The starting design is a 64-residue minibinder whose three helices lie against a bacterial BrnT family toxin.

Target sequence: MKFEWDDLKARRNAAKHGVSFKIATYAFDDPHGIVIDDNEHSLYEIRQLLVADSIQGILTVSFTTRSQGQIIRIINARQATHNERRVYNENKGG

Starting design: SAIERYLKNEAKLREARELFEELKKQTSSDEELFEKVKSEEDPEIKQLLFRLFLEEFPGDDDDN

A model of the two together, with the target as the first chain:
């Protein structure tokens, strides 16, 4: 699995949310992660949200897939909301 | 992986969506709906119901 992103967007995301896209890549290794449709932002390409644990806690990562799923393009990353965290914990068993 | 699980669940997703809409009709708050979803016995259906819950109620960043 390979990752890409726009470097300017990553810088703005880190300034706004305190989450680096490099850290967000760890969320994709979480076997308990949850993928959700992002219908509000899927106007020109299909966008999805991953709610998953990382080395900095549970994140919500906006992404799209490219090259027949071989490349993950990270678009946004932030801390999970209260609802996202509690669903994640219930699905993990806890 | 989470992406692979997402892709594999199409038939179950339709079943879960029908149940989710029925549960929404039976409840008057997102907290009540959460508890109904939590009580689901089929773990695959429960996981999909929680996915649908987050799609509809992602949560606000405000608690004021």
């Amino acid at each position: 699995m390979k990752f890409e992103w726009d470097d300017l967007k990553a810088r703005r995301n880190a300034a706004k949310h305190g989450v680096s896209f490099k850290i967000a890549t760890y969320a994709f290794d979480d076997p308990h992660g949850i993928v959700i449709d992002d219908n509000e932002h899927s106007l020109y390409e299909i966008r999805q949200l991953l709610v998953a644990d990382s080395i900095q806690g549970i994140l919500t990562v906006s992404f799209t897939t490219r090259s027949q799923g071989q490349i993950i393009r990270i678009i946004n990353a932030r801390q999970a909301t209260h609802n996202e965290r509690r669903v994640y914990n219930e699905n993990k068993g806890g | 992986s989470a992406i692979e699980r997402y892709l594999k669940n199409e038939a179950k997703l339709r079943e879960a969506r029908e149940l989710f809409e029925e549960l929404k009709k039976q409840t008057s708050s997102d907290e009540e709906l959460f508890e109904k979803v939590k009580s689901e016995e089929d773990p695959e259906i429960k996981q999909l119901l929680f996915r649908l819950f987050l799609e509809e109620f992602p949560g606000d960043d405000d608690d004021n």

Binder helix 1 rests on target F28, G33, V35 and F63, helix 2 meets target R86 and E90, and helix 3 spans target I36, on a strand, and target V87, on a helix. Residues belong to the binder unless marked as the target's. Every structure and effect on binding described here comes from computation rather than experiment. Each step modifies, and is compared with, the parent sequence, meaning the best design so far.

The first replacement is L54M, at a helix 3 leucine nestled among target I36, N83, E84 and V87. The predicted effect is negative, so leucine stays. Methionine reaches target I34 but leaves target N83, and the more compact leucine probably fits better between strand and helix.

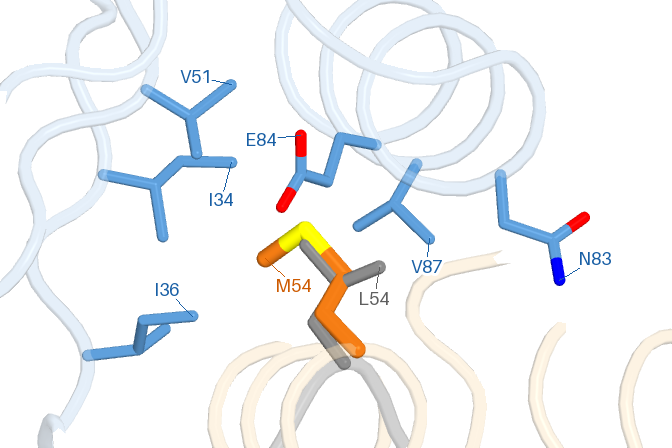
L54M near target I34, I36, N83 and V87, with the old side chain gray, the new one orange and target residues blue. Dashes in these pictures mark polar contacts in a single prediction; the discussion ignores those that don't recur across predictions.

F53W+F57N alters two phenylalanines: F53 lies against target V87, and the backbone of loop residue F57 hydrogen-bonds to target N83. The pair is computed to be favorable and joins the parent sequence. W53 covers both target N83 and V87, while N57 keeps the backbone bond. The broader ring may bury more surface, but neither replacement can be credited alone.

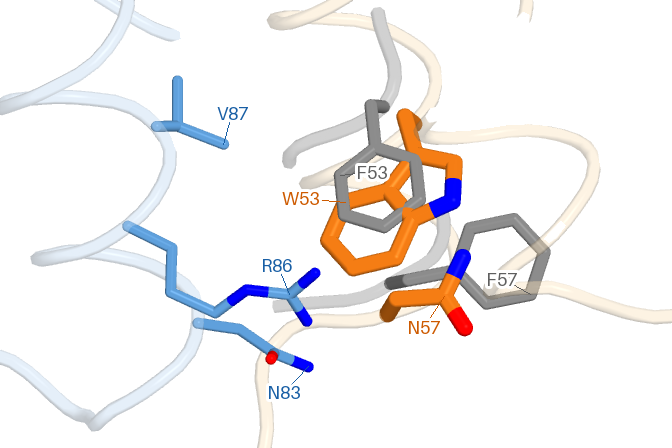
F53W+F57N beside target N83, R86 and V87.

In A2W+R51K, the helix 1 alanine touches target G33, and the helix 3 arginine contacts target I36 and pairs with target D37. The predicted effect is negative, and both are discarded. K51 preserves those interactions and W2 adds target D30, V35 and L50, but I3 loses target F63 and R5 loses its hydrogen bonds to the target backbone. The bulky ring may displace helix 1.

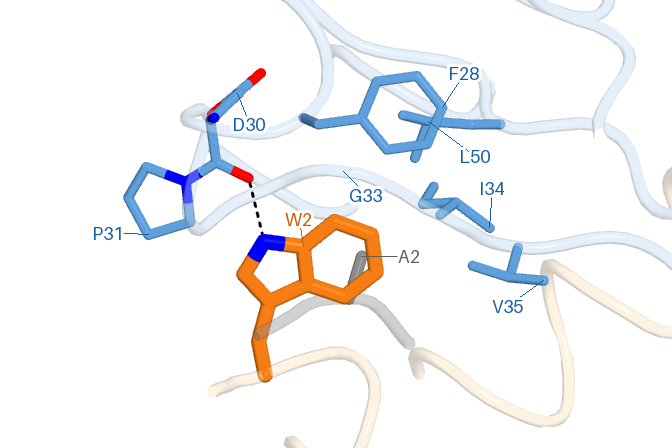
A2W near target D30, G33, V35 and L50.

F50L replaces a helix 3 ring resting on target V87 and E90. Its predicted effect is positive, and it is carried forward. Leucine keeps both contacts and adds target N91, while K46 takes over from K38 in the salt bridge to target E90. A smaller, flexible side chain may let the helices settle together.

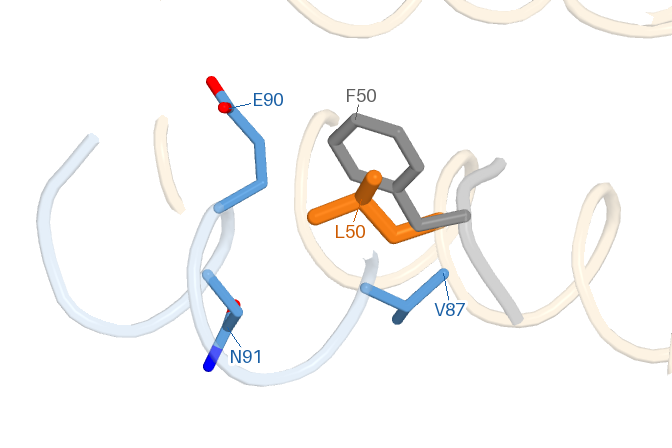
F50L against target V87, E90 and N91.

One turn away, Q47E puts a charge on a residue touching target N91. This step is computed to be favorable, and E47 is retained. It touches the same asparagine, and I3 loses a contact with target I72, so the contacts do not explain the gain.

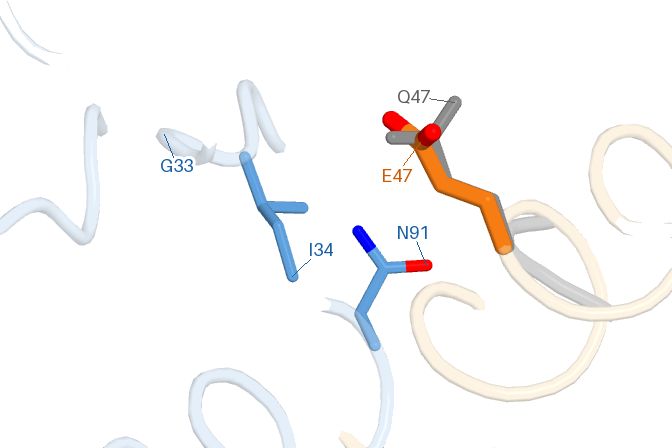
Q47E near target G33, I34 and N91.

S28G removes a loop side chain that has no lasting contact with the target. The predicted effect is neutral, leaving the parent sequence unchanged. Glycine is likewise away from the interface, which probably accounts for the tolerance.

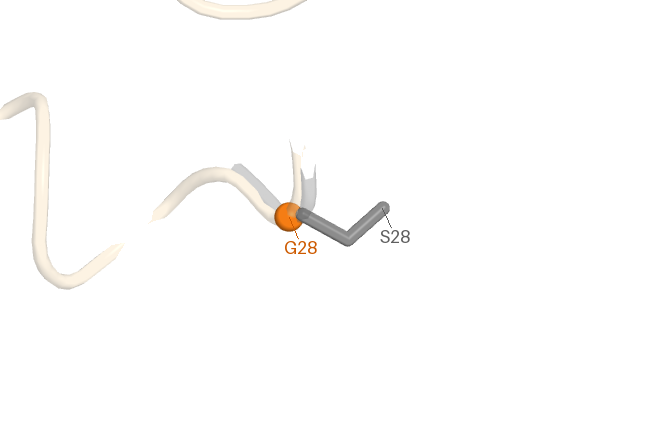
S28G, with no target residue close enough to draw.

L50I exchanges the leucine against target V87, E90 and N91 for its isomer. It is computed to be strongly unfavorable and is dropped. Isoleucine has the same partners, although E55 loses target I36. Branching next to the backbone suits helices less well and may put bulk where this site cannot accept it.

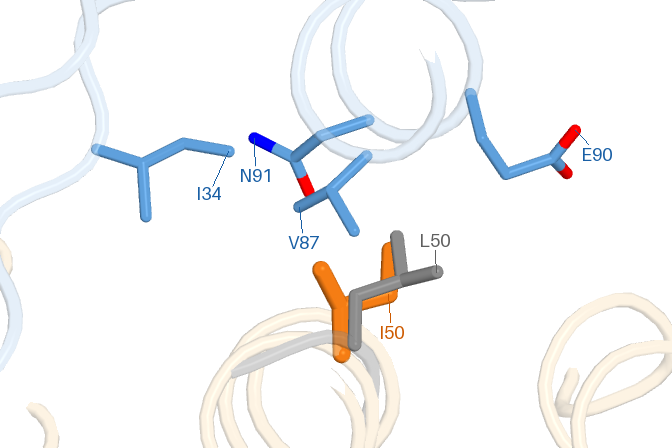
L50I beside target V87, E90 and N91.

At the C terminus, N64Q lengthens a residue with no stable target partner. Predicted binding is about the same, and N64 stays. Glutamine only grazes target N76 and R78, apparently too lightly to matter.

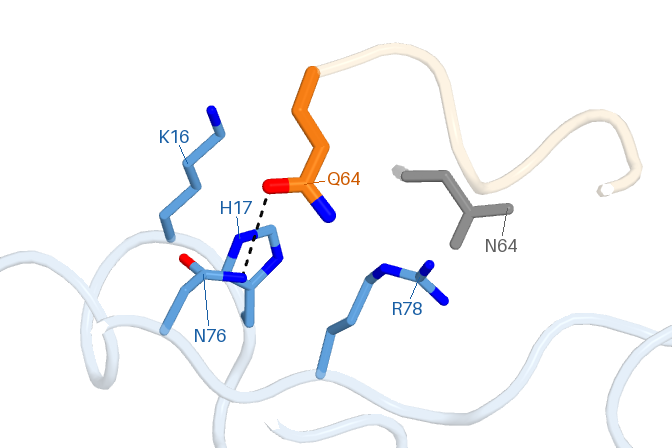
N64Q near target N76 and R78, with the old binder laid onto the new pose.

R51K+L54P changes two helix 3 residues that touch target I36, with L54 also meeting target N83, E84 and V87. The predicted effect is strongly negative, and the pair is rejected. The variant cannot be placed reliably on the target. Proline is the likelier cause, since it lacks the backbone hydrogen that a helix needs, though it is not tested alone.

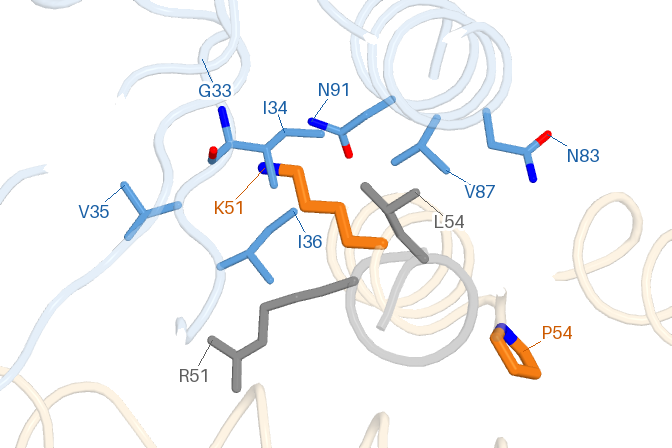
R51K+L54P laid onto the earlier design's pose, near target I36, N83 and V87.

E31D shortens the helix 2 acid that pairs with target R86. The step is computed to be neutral and is not adopted. Aspartate forms the same salt bridge, suggesting that either length can reach the flexible arginine.

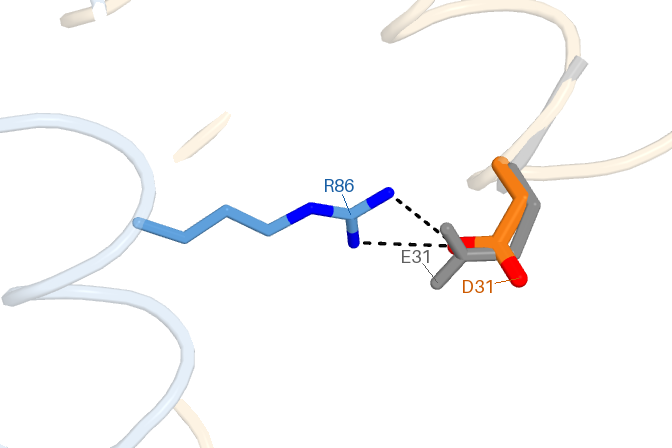
E31D opposite target R86.

E47K+N57Q reverses the charge beside target N91 and extends the residue whose backbone bonds to target N83. Together they are computed to be unfavorable, and neither is kept. K47 still touches target N91, but Q57 and P58 lose their backbone bonds to the target, and L50 leaves target V87. A shifted loop, the reversed charge or both could be responsible.

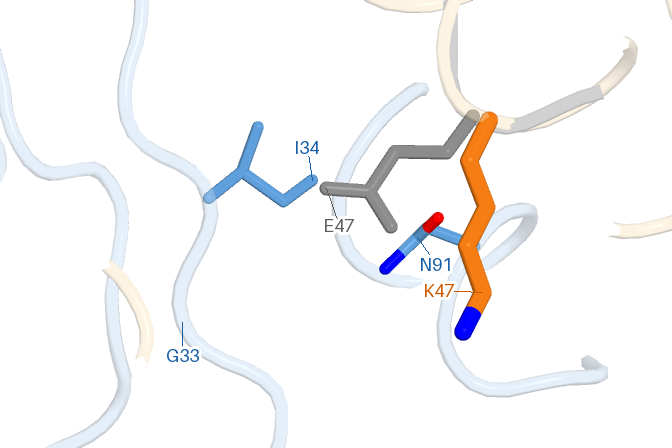
E47K near target G33, I34 and N91.

R51L puts a hydrophobic residue in place of the arginine lying on target I36. The predicted effect is negative, so R51 remains. Leucine contacts target I34 instead, and E55 also loses target I36. The long arginine side chain may cover this part of the strand better.

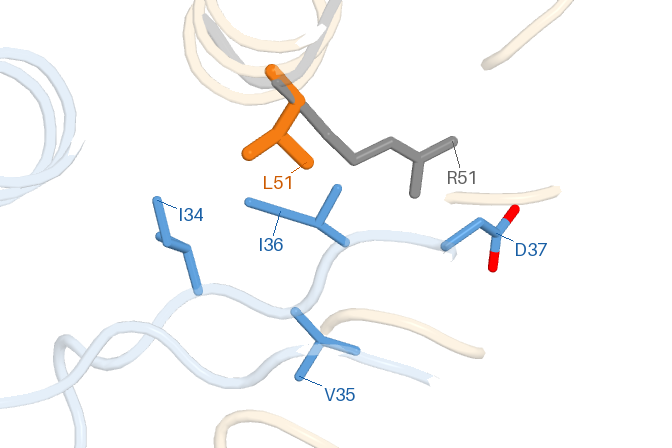
R51L along target I34, V35, I36 and D37.

P58L+N64W alters the tail, where the P58 backbone bonds to target T81 and N64 has no regular partner. The computed effect is neutral, and the parent sequence stands. L58 trades that bond for contacts with target I36, L49 and E84, and W64 spreads over a patch including target H41, L49 and R78. The lost bond and the cost of ordering a flexible tail may offset the added packing.

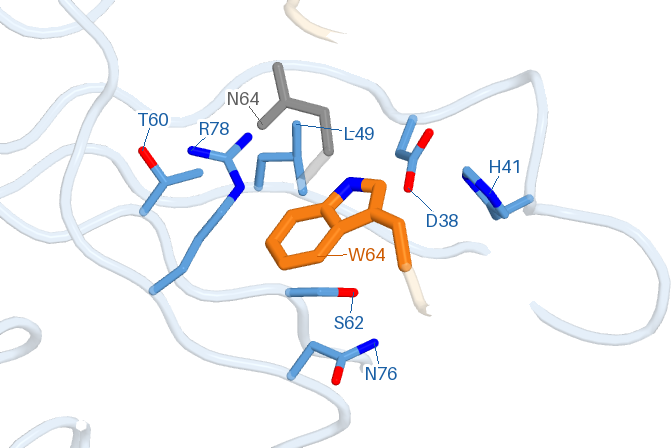
N64W near target H41, L49 and R78, with the old binder laid onto the new pose.

K46R+D63L replaces the lysine paired with target E90 and a tail aspartate that is largely free of the target. Predicted binding hardly changes, and neither is retained. R46 gives up the salt bridge and merely brushes target G94, while L63 meets target R78 and Q79. Loss and gain may cancel, or both may be small.

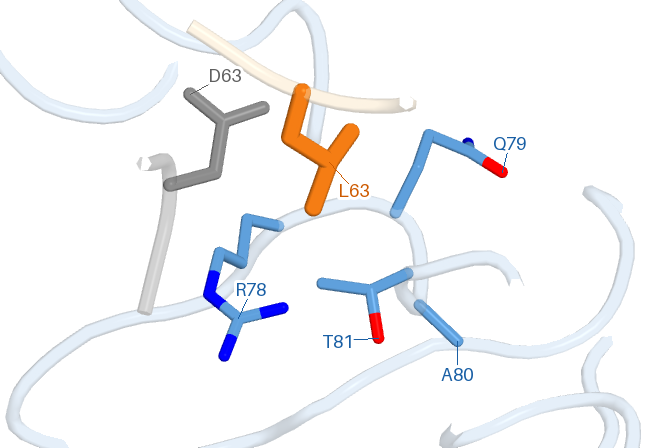
D63L near target R78 and Q79, with the old binder laid onto the new pose.

L50Y introduces a ring where leucine touches target V87, E90 and N91. This replacement is computed to be unfavorable and is set aside. Tyrosine keeps those partners, but the salt bridge to target E90 reverts from K46 to K38, as with phenylalanine. Aromatic bulk here seems to impose a poorer arrangement on its neighbors.

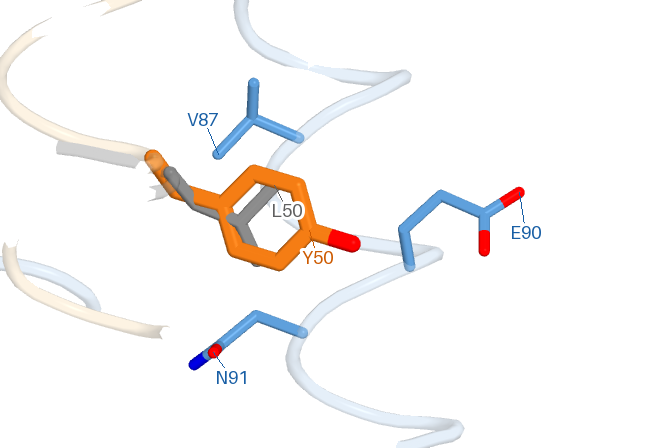
L50Y against target V87, E90 and N91.

In R5Q+F34L, the arginine hydrogen-bonds to the backbone of target P31 and G33, and the helix 2 phenylalanine leans on target R86. The predicted effect is negative, and both original residues stay. Q5 makes no lasting contact and L34 scarcely reaches target R86, so each may be too short for its site.

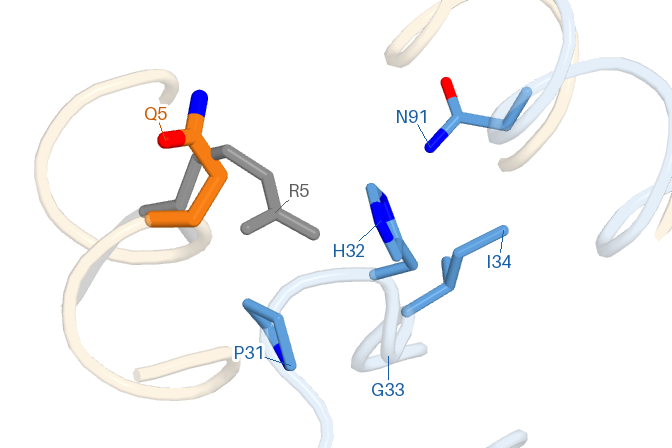
R5Q near target P31, H32 and G33.

R5D changes only that arginine, the partner of target P31 and G33. It is computed to be unfavorable and is discarded. Aspartate fails to engage the target, and A2 and Y6 lose some packing. This suggests that R5 anchors helix 1 by donating hydrogen bonds to backbone carbonyls, which a short carboxylate cannot do.

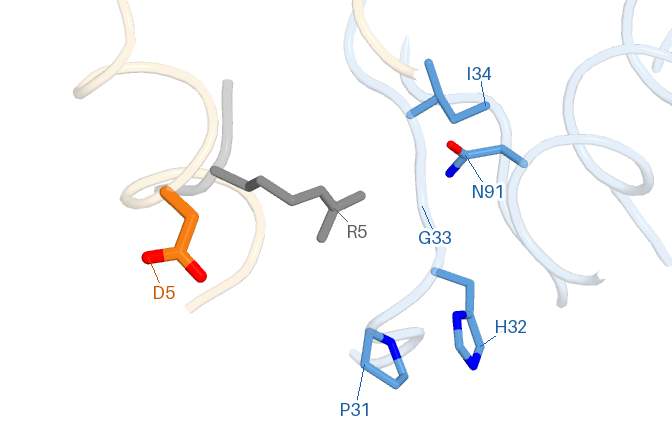
R5D near target P31, H32 and G33.

E31Q removes the charge from the glutamate paired with target R86. The predicted effect is neutral, and E31 stays. Glutamine hydrogen-bonds to the same arginine, so a polar partner appears sufficient.

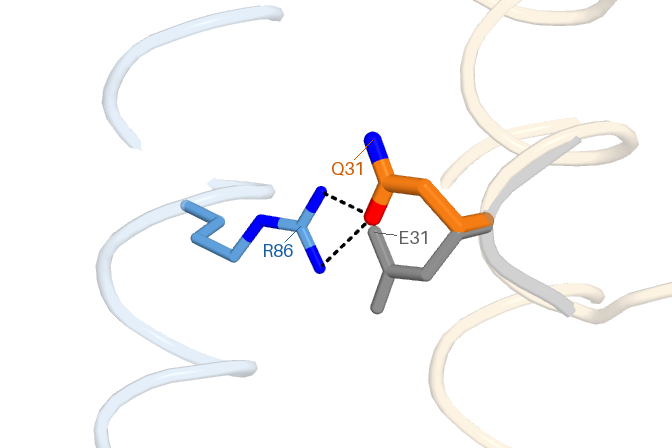
E31Q opposite target R86.

The best design overall carries Q47E+F50L+F53W+F57N. Its interface is modelled with confidence, and its predicted binding is far better than that of the starting design.

Final design: SAIERYLKNEAKLREARELFEELKKQTSSDEELFEKVKSEEDPEIKELLLRLWLEENPGDDDDN

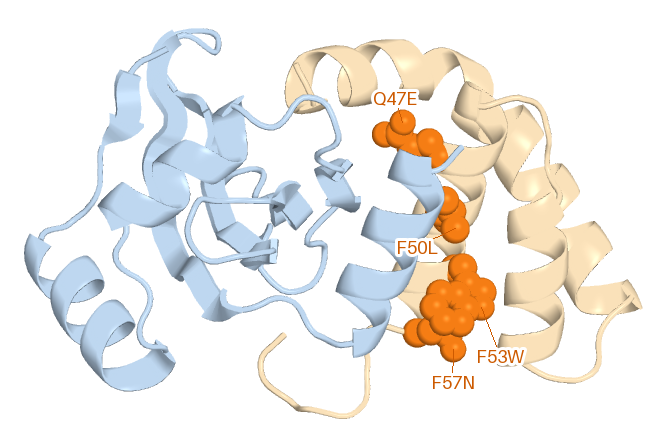
The final complex, with the target pale blue, the binder pale orange and the side chains that differ from the start as orange spheres.

The predictions favor a binder whose helix 3 fits closely between target I36 and the target helix bearing N83, V87, E90 and N91. Leucine is preferred to methionine at binder position 54, and to aromatic rings and especially isoleucine at 50. Arginine suits 51, glutamate is favored over glutamine at 47 for reasons the contacts leave open, and W53 with N57 is favored as a pair. On helix 1, position 5 appears to need a long hydrogen-bond donor for the backbone of target P31 and G33, whereas position 31 accepts an acid or an amide opposite target R86.

Paired replacements also caution against proline within helix 3, a bulky residue at position 2, and disturbing the loop's backbone bonds to target T81 and N83. Added tail contacts bring no net predicted gain in the variants tried, so fit at the center of the interface seems to matter more than extending its edge.